# Reviewing side-chain swaps in a minibinder for a DegV family protein

The target is a DegV family protein from Chloroflexota.

Target sequence: MLQVRRAIMGRIAIVTDSSANLPAELIEKHGIHVVPLKIAFGERVFRDGVDITPEEFYRMLRETDDPPVTSQPSPGEFEELYACLAPEAEAIVSIHISGGLSGTISSALAAREAMPTLPIHVVDSRTTSIALGFIVLEAAQVAAAGGTLDEVLAKAREMIPKVTIYGVLDTLEYLRRGGRIGRAASLLGSMLRIKPIFYLNDGVVDALEKPRTKARAVRRMVEIMAERVGAEPVRVAVLHADVPDEAERLREEVASRFRCLEEPLVVELTPVLGAHAGPGVLGLAYYAKGQKLAGFGQRA

Starting minibinder: DDDDDDDDFLLLRIIIQEIFFTIFMQENRFNARIYRKSKNFSPRTLRAYLRVSQERYARTYARYRRRIRRAYRRFRRRRRRRRS

Backbone model:
Amino acid sequence: MLQVRRAIMGRIAIVTDSSANLPAELIEKHGIHVVPLKIAFGERVFRDGVDITPEEFYRMLRETDDPPVTSQPSPGEFEELYACLAPEAEAIVSIHISGGLSGTISSALAAREAMPTLPIHVVDSRTTSIALGFIVLEAAQVAAAGGTLDEVLAKAREMIPKVTIYGVLDTLEYLRRGGRIGRAASLLGSMLRIKPIFYLNDGVVDALEKPRTKARAVRRMVEIMAERVGAEPVRVAVLHADVPDEAERLREEVASRFRCLEEPLVVELTPVLGAHAGPGVLGLAYYAKGQKLAGFGQRA
Amino acid sequence: DDDDDDDDFLLLRIIIQEIFFTIFMQENRFNARIYRKSKNFSPRTLRAYLRVSQERYARTYARYRRRIRRAYRRFRRRRRRRRS
């Protein structure tokens, strides 16, 4: 809806959701259509990237005793967008946060099913945040260059195993609160001093290592990336939640350490993702442009 | 020592999977409440959503359970090896 009239570029329309963490200028430049996820503080519901700023969000998150709930875009929101795009596009390619993390893809699939005559193709990226954003950007570039539907879909599918994302939380408290009352949340409380390096293992969150300090976890995150990419040209983004100075220092280190095809991006983790990870998160998302995927996810 | 660290890591992985599964379940319950009040879609679309999400929800649930079971089996095997 927000981007429809302006953003149709080429014959293949590219749709994603707000969890892709894409900077607004890249959304506009590439004609990408974004459907916002939602955040609820009690009865107050906000659209991610629309109705709430990151500053407002993290202030509310720190102040609340009752953790927010995230939710997916409605099927109606997808239906409305697809209906608007279909007259102007040969096909729609809709690429979304992992189905293991959110029901967003179920809303998209339901809209597609309700509109069986429209050429809608839904892709589970099996990832989130700017790693999903990288998949979307590559697909959008193929579409803008005049690529066919099959070429756009092939690019998206090719990118899924190439992208990697790591995250280090400042504290596990927000994750524990999100798990509410239960054995898992209680047990996590006994582990609050560990700083795990989180990653996505086949579309769900898992831990790669468990350093004892945030500084060690961040250093290991960079070392693991170096082991996997070697000297290959990369695209990379630094992601953070409410710690821009720490993110900038990490960006500088990454820019000096790797053969970056472009200046590393710095993105602020969208509120819908920050609700679970909490303020103070630092992370890396990257892919190597070539075919070398040394040690990439396959070892884990 | 190193063996205790490995057991703690396996337990951590189990806990992480259970917490993220709980968060995923919470999202589904909240969505049901929101969508009943929404004017953004028809009864036909709601029926499609319920059917599609039931199928995918069951698949996601089974997947989380398999991962949790595998992690727990590894945790128990490592404990038995250290005791012997």
């Amino acid at each position: 809806m927000l981007q429809v009239r302006r953003a149709i570029m080429g014959r293949i329309a590219i749709v994603t959701d707000s969890s892709a963490n894409l900077p607004a200028e890249l959304i506009e430049k590439h004609g990408i259509h974004v459907v916002p996820l939602k955040i609820a503080f009690g009865e107050r519901v906000f659209r991610d990237g629309v109705d709430i700023t990151p500053e407002e969000f993290y202030r509310m998150l720190r102040e609340t005793d009752d953790p927010p709930v995230t939710s997916q875009p409605s099927p109606g929101e997808f239906e409305e967008l697809y209906a608007c795009l279909a007259p102007e596009a040969e096909a729609i390619v809709s690429i979304h946060i992992s189905g293991g993390l959110s029901g967003t893809i179920s809303s998209a699939l339901a809209a597609r099913e309700a509109m069986p005559t429209l050429p809608i193709h839904v892709v589970d990226s099996r990832t989130t945040s700017i790693a999903l954003g990288f998949i979307v950007l590559e697909a959008a570039q193929v579409a803008a260059a005049g690529g066919t539907l099959d070429e756009v879909l092939a690019k998206a599918r090719e990118m899924i195993p190439k992208v990697t994302i790591y995250g280090v939380l400042d504290t596990l408290e927000y994750l524990r609160r999100g798990g509410r009352i239960g054995r898992a949340a209680s047990l996590l409380g006994s582990m609050l001093r560990i700083k795990p390096i989180f990653y996505l293992n086949d579309g769900v969150v898992d831990a790669l290592e468990k350093p004892r300090t945030k500084a060690r976890a961040v250093r290991r995150m960079v070392e693991i990336m170096a082991e996997r990419v070697g000297a290959e040209p990369v695209r990379v983004a630094v992601l953070h939640a409410d710690v821009p100075d720490e993110a900038e220092r990490l960006r500088e280190e990454v820019a000096s350490r790797f053969r970056c095809l472009e200046e590393p991006l710095v993105v602020e983790l969208t509120p819908v993702l920050g609700a679970h990870a909490g303020p103070g998160v630092l992370g890396l998302a990257y892919y190597a442009k070539g075919q070398k995927l040394a040690g990439f996810g396959q070892r884990a | 020592d190193d063996d205790d660290d490995d057991d703690d890591f396996l337990l951590l992985r189990i806990i992480i999977q259970e917490i993220f599964f709980t968060i995923f379940m919470q999202e589904n319950r909240f969505n049901a409440r929101i969508y009943r009040k929404s004017k953004n879609f028809s009864p036909r679309t709601l029926r499609a959503y319920l059917r599609v999400s039931q199928e995918r929800y069951a698949r996601t649930y089974a997947r989380y359970r398999r991962r949790i079971r595998r992690a727990y089996r590894r945790f128990r095997r490592r404990r038995r090896r250290r005791r012997s």

Every structure and every effect on binding described here is a computer prediction, not a measurement.

## Step 1: tyrosine in place of Asp5, leucine in place of Phe30

With these two swaps, the binder ranks lower than the starting sequence, which remains the working design. Binder Asp5, on the first helix, forms a salt bridge with target Lys210, while the uncharged tyrosine finds no lasting partner. Further along that helix, Phe30 lies against target Ala40, Val69 and Ser71, and the smaller leucine reaches only Val69. Either loss could account for the drop.

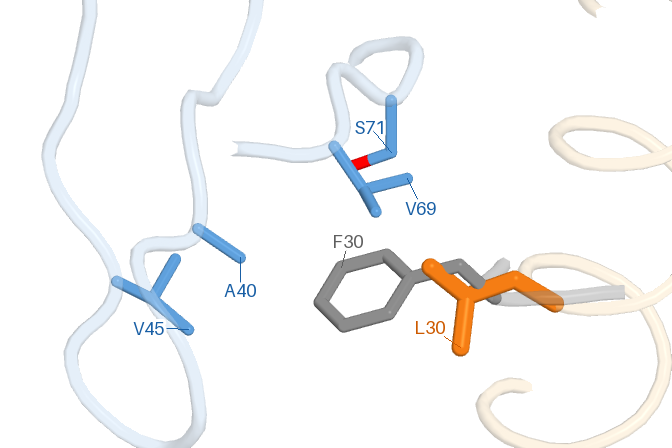
Leucine in place of binder Phe30 near target Ala40, Val69 and Ser71, with the old side chain gray, the new one orange and target residues blue. The close-ups each come from a single predicted structure, whose polar contacts are dashed; some don't hold up in repeat predictions, and the text doesn't count them.

## Step 2: phenylalanine in place of Leu11, tyrosine in place of Arg13, arginine in place of Phe20

This variant ranks far lower than the working design. Binder position 11 shifts from target Met191 to Leu187, and Tyr13 only grazes target Asp206, where arginine makes a salt bridge. Phe20 rests on the target's nonpolar Leu175 and Val205; arginine instead meets Val204 and hydrogen bonds to the Gly100 backbone. Leaving a hydrophobic patch and breaking a charge pair are both plausible costs.

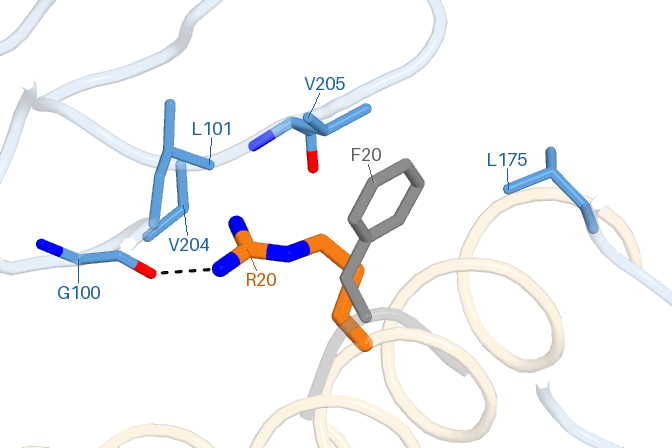
Arginine in place of binder Phe20, with target Gly100, Leu175, Val204 and Val205.

## Step 3: asparagine in place of Glu18, leucine in place of Phe30, glycine in place of Ala48

The result ranks lower and is set aside. Binder Asn18 lacks the glutamate's contact with target Ala184. On the second helix, Gly48 gives up the alanine's contacts with target Ala110 and Glu113, and glycine also tends to loosen helices. Leu30 this time keeps the phenylalanine's partners and adds target Thr70, so lost packing is not a consistent explanation for leucine here.

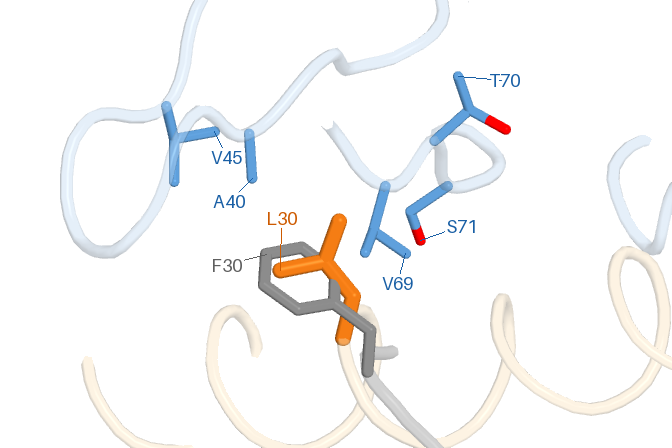
Leucine in place of binder Phe30, with target Ala40, Val69, Thr70 and Ser71.

## Step 4: tyrosine in place of Gln17, valine in place of Thr60

The pair ranks higher, and both swaps enter the working design. Binder Gln17 hydrogen bonds to the backbone of target Val205, whereas tyrosine both bonds to and lies against target Asp206. On the second helix, Thr60 only brushes target Gly99 and Gly100, while valine, similar in size but nonpolar, settles against Gly100. Binder Arg67 also gains a hydrogen bond to the backbone of target Asn201. Closer packing at either swapped site may be responsible.

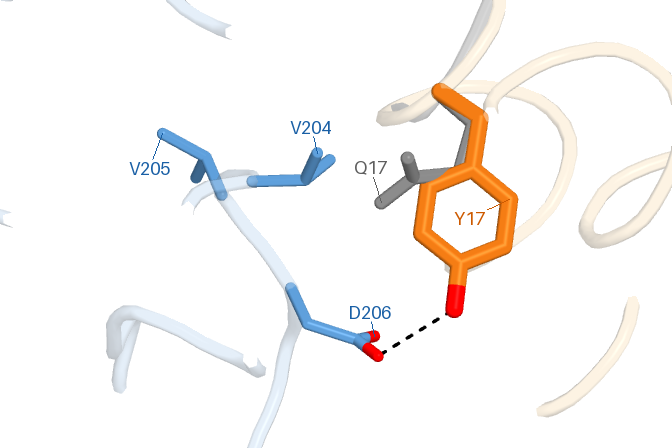
Tyrosine in place of binder Gln17, beside target Val204, Val205 and Asp206.

## Step 5: methionine in place of Phe20, leucine in place of Ile23, glutamate in place of Asn31

Against the updated working design, these swaps rank far lower. Binder Met20 holds target Val205 but loses Leu175. Glu31 keeps the asparagine's hydrogen bond to target Gln72 but not the one to Ser71. Leu23 retains target His276 and adds Gly178, so the contacts cast more suspicion on positions 20 and 31. Binder Phe24 also comes away from target Leu101 and Ser102.

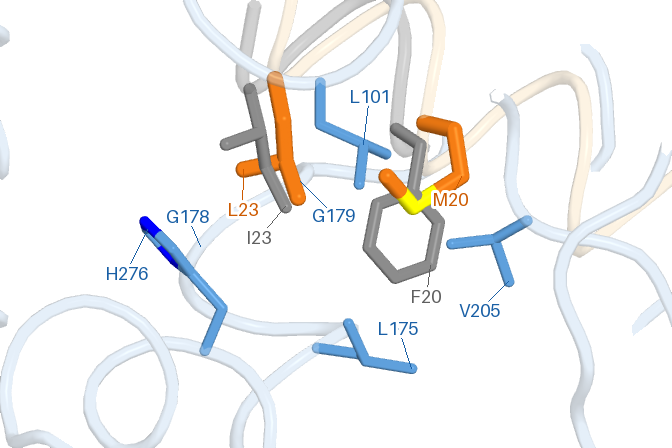
Leucine in place of binder Ile23 and methionine in place of Phe20, among target Leu175, Gly178, Val205 and His276.

## Step 6: proline in place of Phe24, alanine in place of Arg63

The design ranks far lower with these changes and cannot be placed reliably on the target. In the working design, binder Phe24 leans on target Leu101 and Ser102, while Arg63 only skims the area around target Asp202. Proline lacks the backbone NH that a helix relies on, so distortion of the first helix is a likely, though unproven, cause.

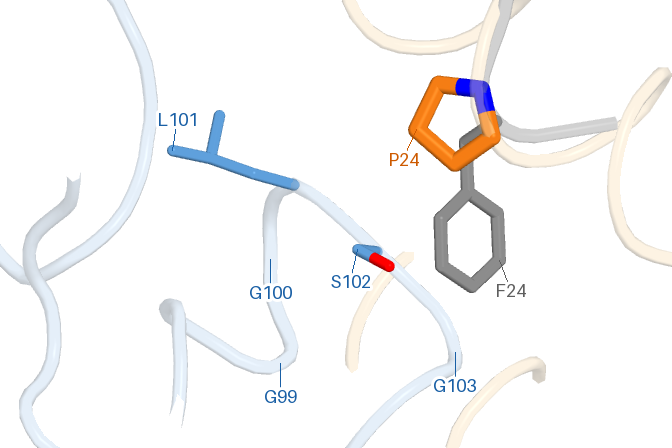
Proline in place of binder Phe24, beside target residues Gly99 through Gly103.

## Step 7: asparagine in place of Ile15, aspartate in place of Glu27, methionine in place of Phe30

This combination ranks far lower. Its position on the target is uncertain, so only the old contacts offer clues. Binder Ile15 sits on target Leu187 and Leu188, an oily surface poorly suited to asparagine. Glu27 hydrogen bonds to target Ser102 and the Gly103 backbone, and aspartate may be too short to reach this polar area. Met30 replaces a rigid ring with a flexible chain. Any of them could contribute.

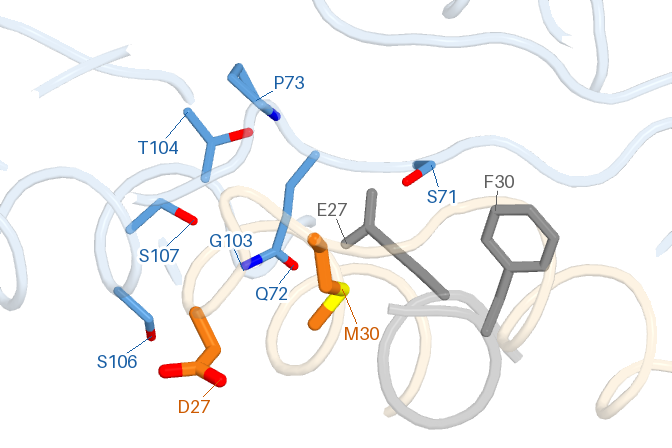
Aspartate in place of binder Glu27 and methionine in place of Phe30, overlaid on the earlier design's pose near target Ser71, Gln72 and Gly103.

## Step 8: methionine in place of Phe24, valine in place of Phe41, glutamate in place of Arg67

The variant ranks about level with the working design and is not adopted. None of the new side chains holds a steady contact. The binder gives up Phe24 on target Leu101 and Ser102, loop residue Phe41 on target Pro75 and Gly76, and Arg67 on target Asn201 and Val204. Glu27 also lets go of target Ser102. These contacts may be dispensable, or new hydrogen bonds from binder Arg56 to the target backbone at Gly99 and Ser102 may compensate.

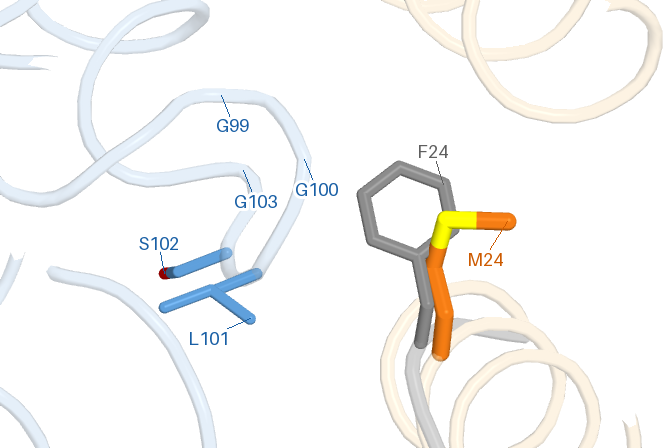
Methionine in place of binder Phe24, with target Gly100, Leu101 and Ser102.

## Step 9: leucine in place of Phe20, serine in place of Asn31, tryptophan in place of Tyr64

Together these rank far lower. Binder Leu20, like methionine earlier, touches target Val205 but misses Leu175. Ser31 keeps the hydrogen bond to target Ser71 and drops the one to Gln72, whereas asparagine's amide serves both. Trp64 stays on target Val204 but loses the tyrosine's bond to the Gly100 backbone. Each replacement does only part of the original job, and the losses may add up.

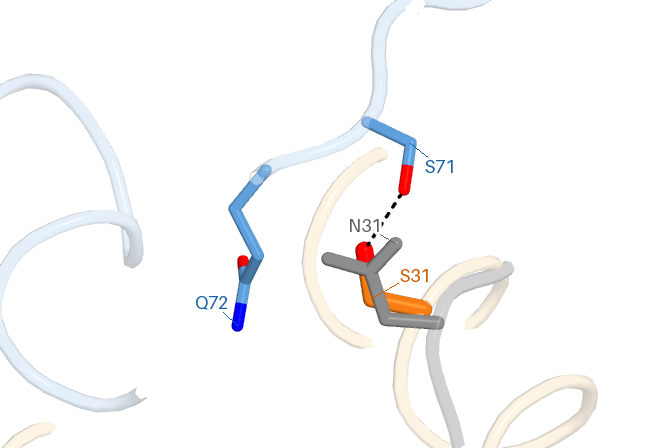
Serine in place of binder Asn31, next to target Ser71 and Gln72.

## Step 10: glutamine in place of Glu18, tyrosine in place of Glu27, glycine in place of Ala48

The outcome is a far lower rank, with no trustworthy model of the complex. A bulky tyrosine may not fit where binder Glu27 meets target Ser71, Ser102 and Gly103. However, positions 18 and 48, which touch target Ala184 and Ala110 respectively, also change in the lower-ranking third step and may share the blame.

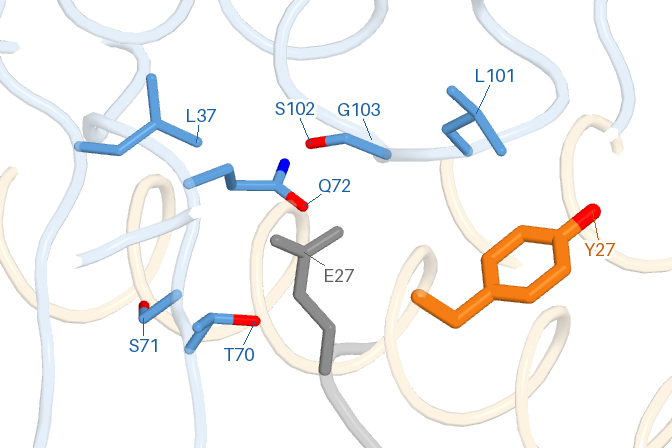
Tyrosine in place of binder Glu27, superimposed on the earlier design's pose near target Thr70, Ser71, Ser102 and Gly103.

## Step 11: methionine in place of Phe9, tryptophan in place of Phe30, phenylalanine in place of Val60

This set ranks far lower, for reasons the contacts do not reveal. Binder Met9 covers the same target stretch as phenylalanine, Ala207 through Lys210. Trp30 keeps target Ala40, Val69 and Ser71, and Phe60 reaches target Gly99 as well as Gly100. Keeping the same neighbors evidently does not guarantee an equally good predicted fit.

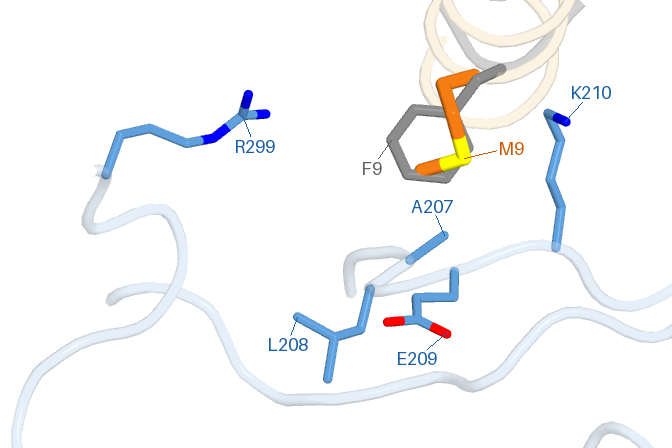
Methionine in place of binder Phe9, along target Ala207, Leu208, Glu209 and Lys210.

## Step 12: alanine in place of Tyr17, methionine in place of Ala48

With both swaps, the design ranks far lower. Binder Ala17 loses the tyrosine's hydrogen bond and packing with target Asp206. Met48 extends beyond target Ala110 to Glu113 and Ala114, but that broader contact does not rescue the variant. The result fits a useful role for Tyr17, although methionine could also be too large for its site.

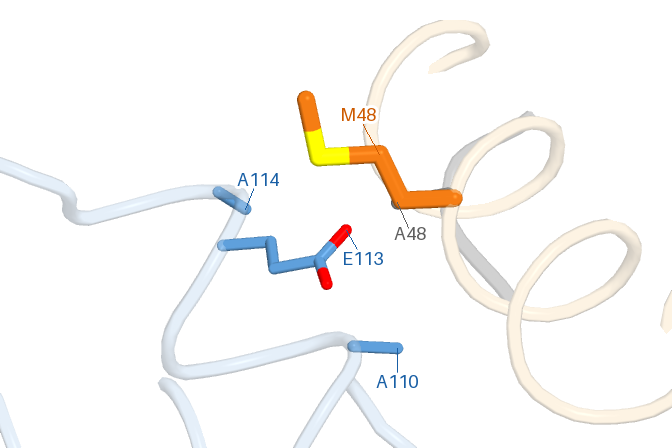
Methionine in place of binder Ala48, facing target Ala110, Glu113 and Ala114.

## Step 13: alanine in place of Ile15, phenylalanine in place of Tyr35, leucine in place of Val52

This variant ranks higher and becomes the working design. Binder Ala15, small and helix-friendly, still touches target Leu187 and Leu188. Phe35 gives up the tyrosine's hydrogen bonds to the target backbone but lies against Gln72, Ser74 and Pro75, suggesting that the ring matters more than the hydroxyl. Leu52 keeps target Leu109 and trades polar Ser106 for Ala110, a more natural hydrophobic match.

Elsewhere, binder Glu18 gains a salt bridge with target Arg183, and Glu27 moves its hydrogen bonding to target Thr70. The improvement cannot be assigned to any one swap.

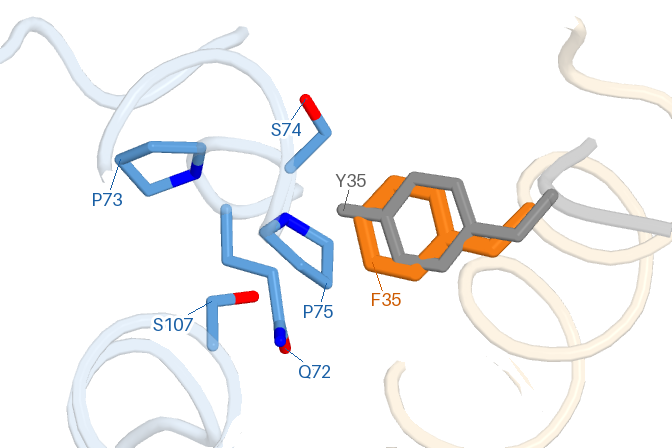
Phenylalanine in place of binder Tyr35, beside target Gln72, Pro73, Ser74 and Pro75.

## Step 14: asparagine in place of Glu27, serine in place of Phe35, leucine in place of Phe41

These swaps rank far lower than the new working design and leave the binder's placement unresolved. Asparagine shortens and neutralizes the side chain that bonds to target Thr70. The other swaps remove the aromatic rings around target Ser74 and Pro75. Since Phe41 is replaced without a net penalty in step 8, positions 27 and 35 seem the likelier causes.

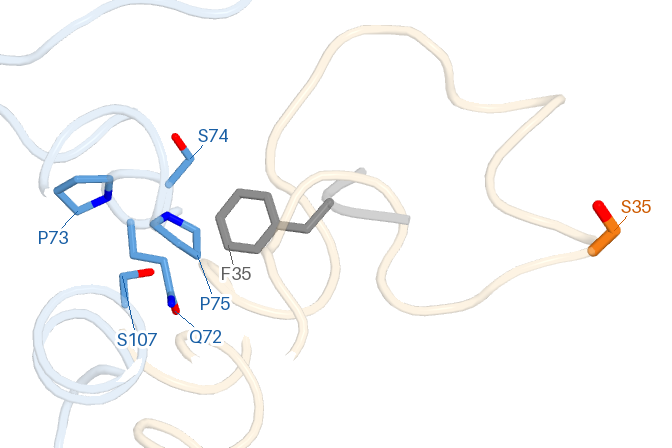
Serine in place of binder Phe35, overlaid on the earlier design's pose near target Gln72, Ser74 and Pro75.

## Step 15: tryptophan in place of Phe20, glycine in place of Leu52

The pair ranks lower and is not kept. Binder Trp20 preserves the contacts with target Leu175 and Val205 and adds His276, while Gly52 loses target Leu109 and Ala110. Lost packing and a more flexible second helix offer the simplest explanation, but a cost from the larger ring cannot be excluded.

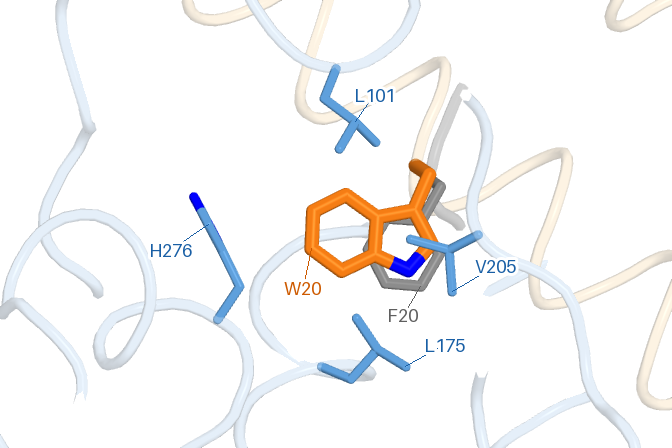
Tryptophan in place of binder Phe20, with target Leu101, Leu175, Val205 and His276.

## The resulting design

The best design comes from step 13 and ranks far higher than the start, with a confidently predicted interface. It carries Tyr17 and Val60 from step 4, together with Ala15, Phe35 and Leu52.

Final sequence: DDDDDDDDFLLLRIAIYEIFFTIFMQENRFNARIFRKSKNFSPRTLRAYLRLSQERYARVYARYRRRIRRAYRRFRRRRRRRRS

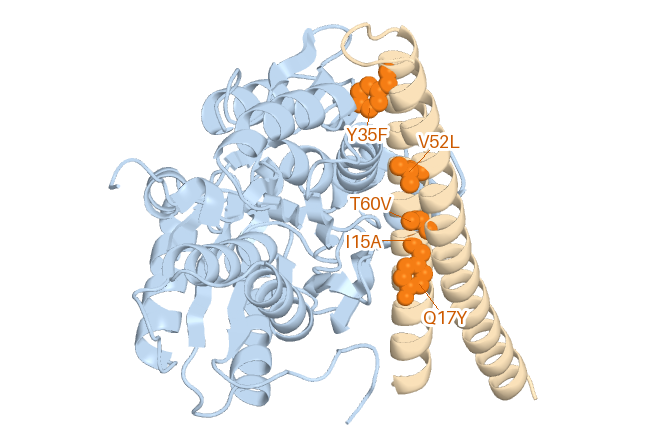
The final complex, with the target pale blue, the binder pale orange and side chains that differ from the start as orange spheres.

## What this target wants from a binder

The predictions favor a long first helix with a nonpolar face: binder Phe9 on the target stretch from Ala207 to Lys210, Ala15 and Ile19 around target Leu188, and Phe20 spanning target Leu175 and Val205. They also favor phenylalanine at 30, against target Val69, and at 35, against target Pro75. On the second helix, the preferred design uses modest aliphatic side chains, with Ala48 and Leu52 at target Ala110 and valine at 60.

Among polar contacts, the predictions favor binder Arg13 and Tyr17 at target Asp206, Glu27 near target Thr70, and Asn31 bridging target Ser71 and Gln72. Binder positions 24, 41 and 67 look more tolerant.

They argue against proline or glycine within the helices, nonaromatic residues at 20, and replacing Glu27, which always coincides with an uncertain placement. Because every swap is tested alongside others, each of these single-position preferences remains an inference.